The target was a CHCC-type zinc finger domain-containing protein from Hyphomicrobiales, possibly just one domain of it: MDNRINHFQNDKGYNIIKIGVKKFMCAGASPPMDHPHIFINMGDENEKRCPYCSTIYCFDSSLGQEETSPKGCLLLI

The starting binder was a nanobody (VHH): QVQLQESGGGLVQPGGSLRLSCAASGFTEEIIQDSWVRQAPGEGREWVSFIEYEEGEIYYADSVKGRFTIARDNVKNTLYLLMDSLKSDDTAVYYCAKVAEDSYGRLTAYWGQGTQVTVSS

Structure prediction before any mutation:
């Protein structure tokens, strides 16, 4: 199991997904609406926008590393 | 204008090696990430490896870990993917991608046109 980087996806088209990590991969949506998985590091900020799909990811320290809000945005690899 | 150009693909036997290159020009913003992505026929895109430069970390997908090495030559502004112990499953078009960040923290992604790697006996 690779604990170092989680992948998230946005099949429902949410504007904002809250996540419990600051380093992650955005996968976009399931094929055929996917984009290349892209590494995003929020750094000292608490949000970043994916340059491919425009999903905004916001850090929420109350969430576990595999949790999302809305739920179900973790891409199981 | 930003341009990325991949090269170094080709036909190789299983167990063989290749070095892919990605030459970049026209960037005026800070590059915060370099990556390689591949797409096999009839498949979705698979990330392969990336370097992020804020903390200097390098990541590999499990499917290539131990066989592929990502490297950057900052003088030549060229990104490399050194591929060893190639398998038929590595057959794909390989793309480089770069992410730039502006002074407001906004990210822009750029990619090349791809280079074909075919692993076949």

Numbering is sequential along each chain, not an antibody scheme. In the starting model, the binder's framework covered target loop residues P36 and H37, while CDR1 and CDR2 met F39 on a target strand. CDR3 lay against the target's I38, P51 and Y52 and formed a salt bridge with its K48.

All structures and outcomes here were computed rather than measured, with each effect judged by comparing the scores of predicted interfaces. Each step started from the baseline, the best design so far, and its swaps were kept only if it ranked higher.

## Step 1: E52->W

With E52->W in CDR2, the design ranked higher and became the baseline. The glutamate had touched target F39, whereas tryptophan reached both F39 and M25, plausibly a better match for that nonpolar patch. The pose also shifted: binder Q33 traded its hydrogen bond to the target's F39 backbone for bonds to the H37 backbone and Y52, so the gain need not have been local.

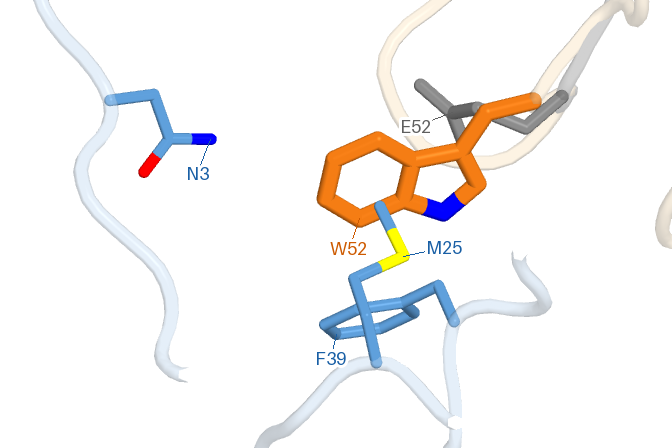
E52->W near target N3, M25 and F39, with the old binder laid onto the new pose (old side chain gray, new orange, target blue). Here and below, any dashes link polar atoms that lie close in one sampled model; the text goes by what most predictions agree on, which may be fewer bonds.

## Step 2: E30->S/W52->D/A109->L

Predicted binding was much stronger with E30->S/W52->D/A109->L, and all three swaps entered the baseline. Position 30 in CDR1 had no steady contact either way, and D52 only grazed target M25 and F39. In CDR3, L109 met target P51 and Y52 as alanine had. Leucine may have covered those rings more fully, but this step did not isolate it.

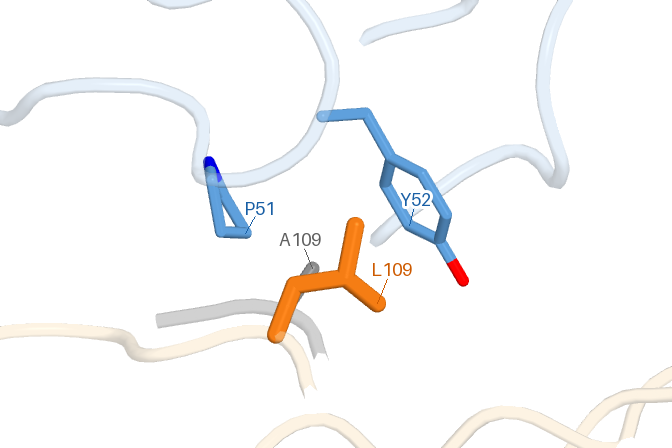
A109->L beside target P51 and Y52.

## Step 3: E54->K/E101->T/L109->M

The calculation strongly disfavored E54->K/E101->T/L109->M. In the baseline, E54 in CDR2 rested on target F39, E101 in CDR3 paired with target K48, and L109 covered target P51 and Y52. The variant could not be placed reliably, leaving no new contacts to interpret.

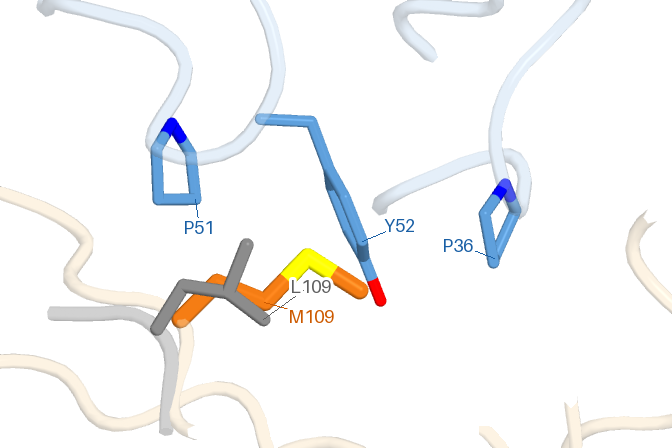
L109->M laid onto the baseline pose, near target P36, P51 and Y52.

## Step 4: F50->N/E54->R/Y59->M

F50->N/E54->R/Y59->M, all in CDR2, was far inferior by the score. F50 had lain against target P36 and H37, but asparagine only brushed H37. R54 found no steady partner, and position 59 exchanged target M1, D2 and M25 for H37. Removing two aromatic rings probably thinned the packing, though the charge reversal may also have mattered.

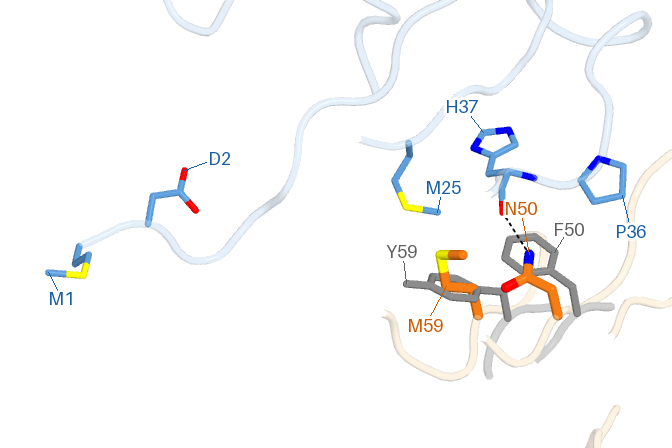
Y59->M and F50->N with target M1, D2, M25, P36 and H37.

## Step 5: E54->K

On its own, E54->K ranked lower. In a shifted pose, the side chain left target F39 and hydrogen-bonded to the N41 backbone. It also sat close to target K48, suggesting repulsion between positive charges. The loss was milder than in step 3, so the other swaps there probably added harm.

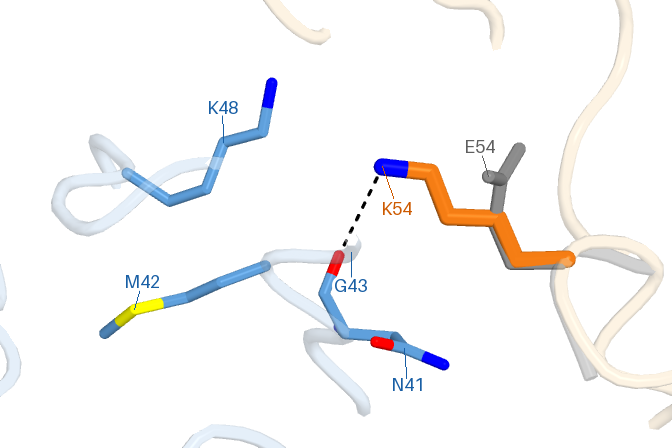
E54->K near target N41, M42, G43 and K48, with the old binder laid onto the new pose.

## Step 6: L107->I

L107->I in CDR3 was expected to give a much weaker binder. Leucine had nestled against target K48 and P51, while its isomer yielded no trustworthy pose. Both are hydrophobic, so branching closer to the backbone may have spoiled the fit.

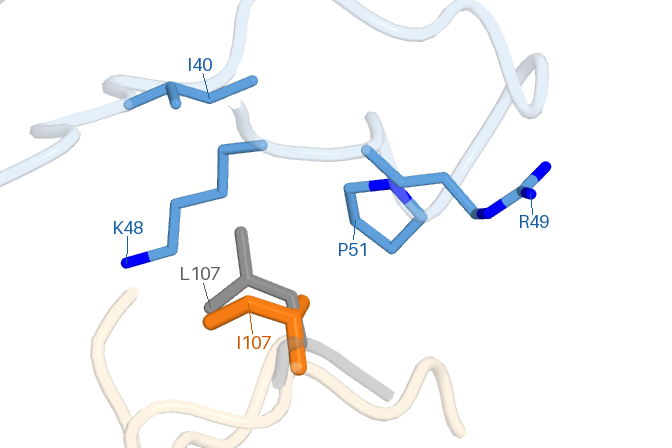
L107->I laid onto the baseline pose, near target I40, K48, R49 and P51.

## Step 7: E55->D

The CDR2 swap E55->D ranked far lower. The shorter acid left target F39 and formed a salt bridge with K23. Meanwhile the pose shifted, and binder I32 and Q33 both lost target I38. The new ion pair apparently did not make up for the contacts given up.

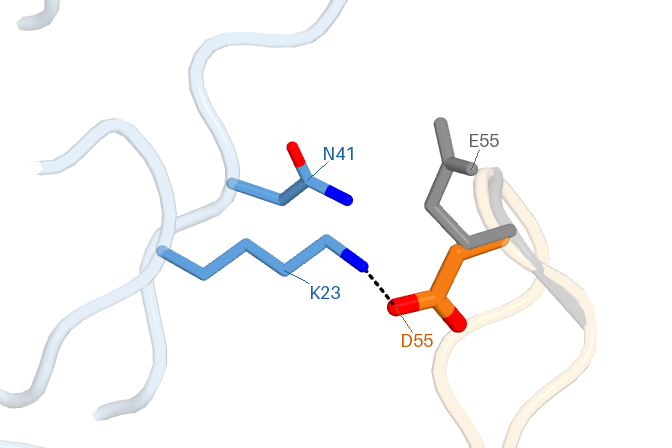
E55->D near target K23 and N41, with the old binder laid onto the new pose.

## Step 8: I32->L/Y59->W/L109->G

For I32->L/Y59->W/L109->G, predicted binding was much weaker. The swaps altered the residues facing target I38, the M1, D2 and M25 patch, and the P51 and Y52 pair, respectively. No dependable complex emerged. Stripping the side chain from position 109 was one possible cause among the three.

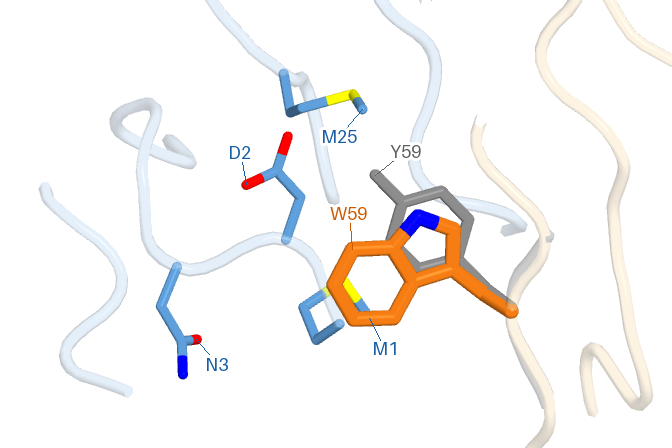
Y59->W laid onto the baseline pose, near target M1, D2, N3 and M25.

## Step 9: I31->V/E101->R/L109->A

I31->V/E101->R/L109->A was heavily disfavored by the calculation. Position 31 in CDR1 made no lasting contact before or after. Arginine at 101 lost the salt bridge to target K48, and binder L107 also came away from that lysine. A109 still touched target P51 and Y52, with less bulk. Either CDR3 swap could have explained the drop.

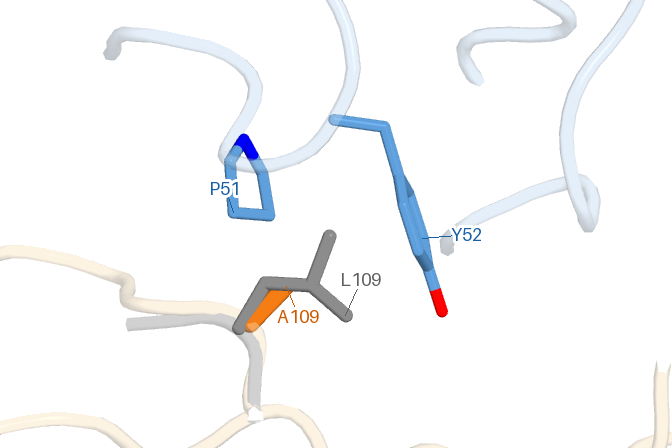
L109->A beside target P51 and Y52.

## Step 10: S35->D/F50->Y/L107->F

By the score, S35->D/F50->Y/L107->F was far inferior. In CDR1, position 35 kept its hydrogen bond to target Y52 but left P36. Binder Y50 bonded to the target's H37 backbone, and F107 added a contact with target I40. However, framework V37 lost target P36 and framework W47 lost target D34, so the local additions may have come at the framework's expense.

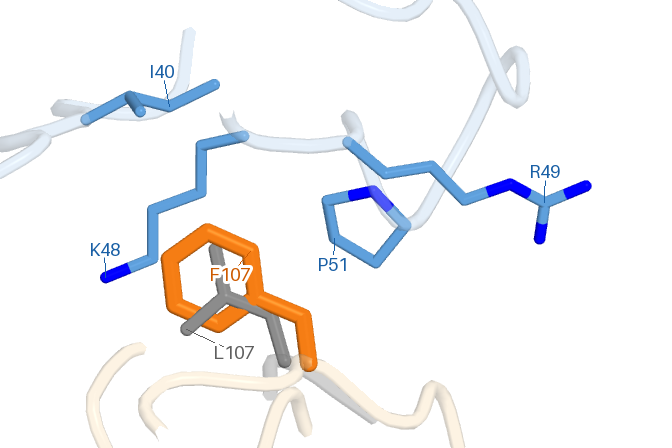
L107->F among target I40, K48, R49 and P51.

## Step 11: E101->D

Predicted binding became much weaker with E101->D. Aspartate kept the negative charge but lost the salt bridge to target K48 and made no other steady contact. Being one methylene shorter, it probably could not reach.

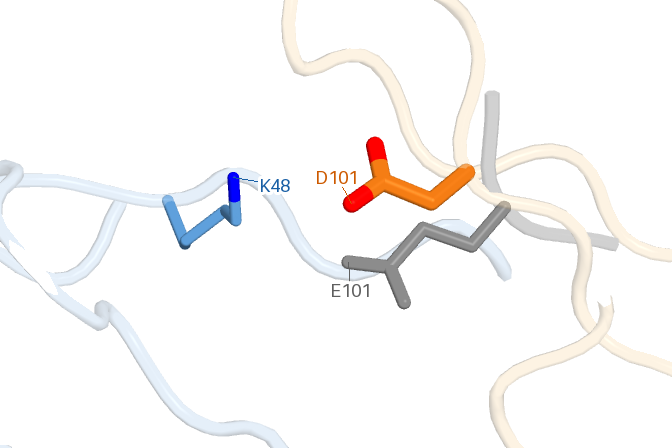
E101->D with target K48.

## Step 12: G105->N

G105->N in CDR3 ranked far below the baseline. The backbone hydrogen bond to target K48 survived, and asparagine added one to target E45, but the binder took a different pose. Glycine may have allowed a loop shape or close approach that a side chain disturbed.

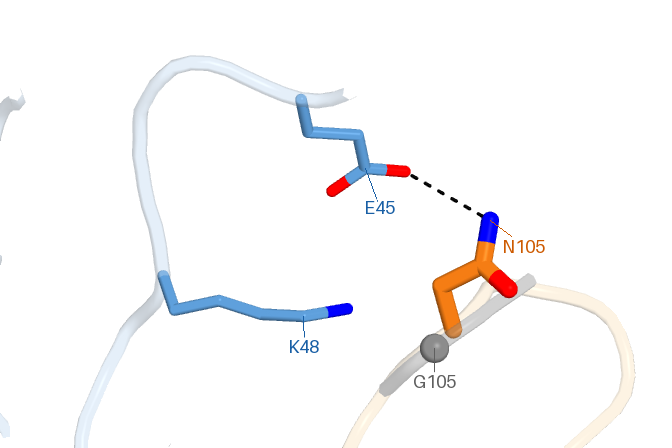
G105->N beside target E45 and K48.

## Step 13: L107->R

The L107->R variant was expected to be a much weaker binder. Its placement was too uncertain to show what replaced leucine's contacts with target K48 and P51. A positive charge beside that lysine could be unfavorable, although neutral isoleucine had also fared badly.

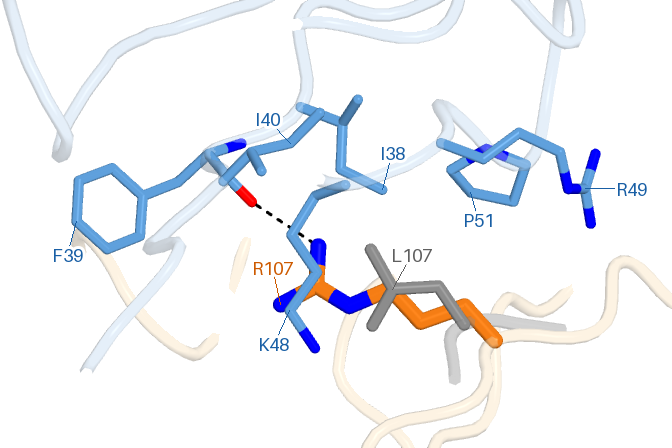
L107->R with target residues including I40, K48 and P51.

## Step 14: L107->H

L107->H was strongly disfavored by the calculation. It too gave no reliable pose. Together with isoleucine and arginine, this polar ring suggested that the surface at target K48 and P51 suited leucine's particular nonpolar shape.

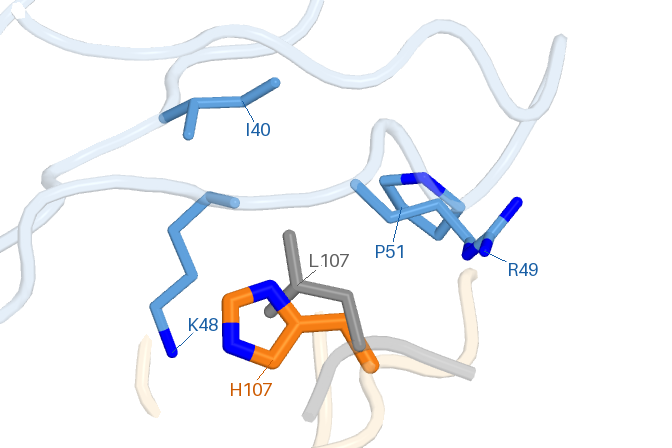
L107->H near target I40, K48, R49 and P51.

## Step 15: I32->F

With I32->F in CDR1, the design was far inferior by the score. Isoleucine had sat on target I38, whereas phenylalanine met K48 in a shifted pose. Neighboring binder Q33 lost its contacts with target H37, I38 and Y52. The ring may have been too bulky for the original arrangement.

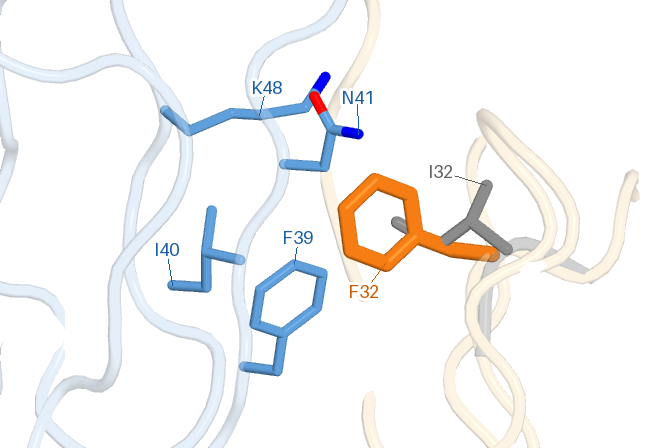
I32->F near target F39, I40, N41 and K48, with the old binder laid onto the new pose.

## Step 16: V99->Y/L107->Y/L109->I

The CDR3 combination V99->Y/L107->Y/L109->I ranked much lower. V99 had touched target I38, P51 and Y52, sharing P51 with both leucines. The variant's position could not be predicted with confidence. Two tyrosines might have crowded this cluster, but no single swap could be blamed.

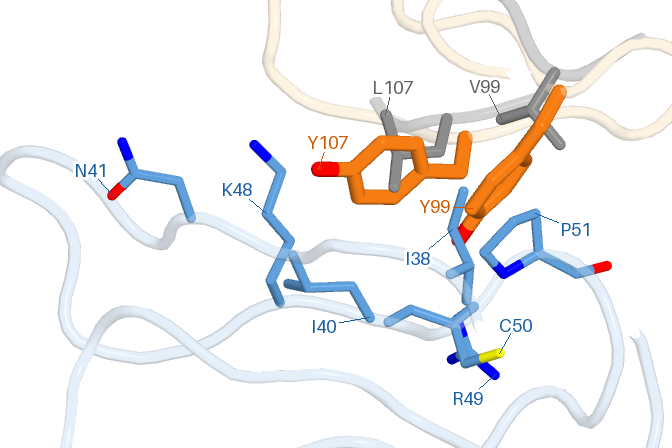
V99->Y and L107->Y laid onto the baseline pose, with target residues including I38, K48 and P51.

## Step 17: E55->Y

The calculation heavily disfavored E55->Y. The side chain moved from target F39 to N41 and G43 as the pose shifted. Binder I32 lost target I38, and binder S35 and V37 lost target P36. As with aspartate, replacing this glutamate seemed to unseat other parts of the interface.

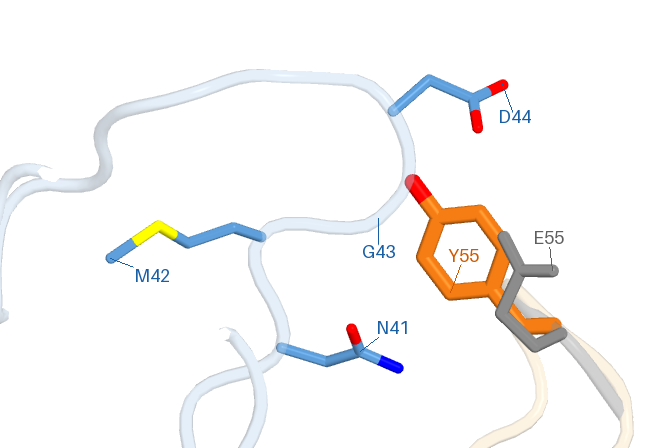
E55->Y near target N41, M42, G43 and D44, with the old binder laid onto the new pose.

## Step 18: Y59->E

Y59->E made predicted binding much weaker. Tyrosine had covered target M1, D2 and M25, while glutamate touched I5 instead. The pose shifted, pulling binder I32 and Q33 off target I38. Lost aromatic surface, or an acid facing target D2, may have been responsible.

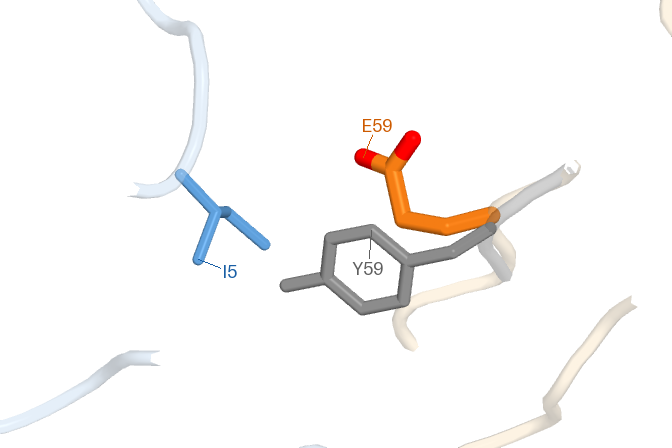
Y59->E near target I5, with the old binder laid onto the new pose.

## What the predictions favor

The best design came from step 2. It carried E30->S/E52->D/A109->L relative to the start, ranked far above it and had a confidently predicted interface.

Its sequence was: QVQLQESGGGLVQPGGSLRLSCAASGFTESIIQDSWVRQAPGEGREWVSFIDYEEGEIYYADSVKGRFTIARDNVKNTLYLLMDSLKSDDTAVYYCAKVAEDSYGRLTLYWGQGTQVTVSS

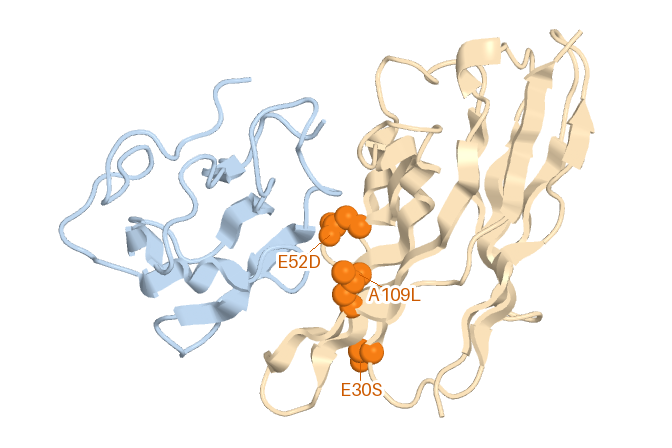
The final complex, with the target pale blue, the binder pale orange and the side chains changed from the start as orange spheres.

The predictions favored aliphatic CDR3 side chains around target P51 and Y52: V99, L107 and L109. Leucine at 107 beat every single replacement tried, while the evidence for 99 and 109 came only from combined swaps. Target K48 was best served by a full-length glutamate at binder position 101 and a glycine at 105 bonding through its backbone.

Elsewhere, the favored pose placed binder I32 on target I38, with polar Q33 and S35 hydrogen-bonding to target Y52. The binder's V37, W47 and F50 covered target P36, its aromatic Y59 lay over target M1, D2 and M25, and its E54 and E55 rested on target F39. Binder position 52 did not need a large side chain in this design.

The calculations argued against a positive charge at binder position 54, shorter acids at 55 or 101, an acid at 59, and extra bulk at 32, 55 or 105. They also gave reason to distrust a new hydrogen bond or salt bridge when it came with CDR1 slipping off target I38.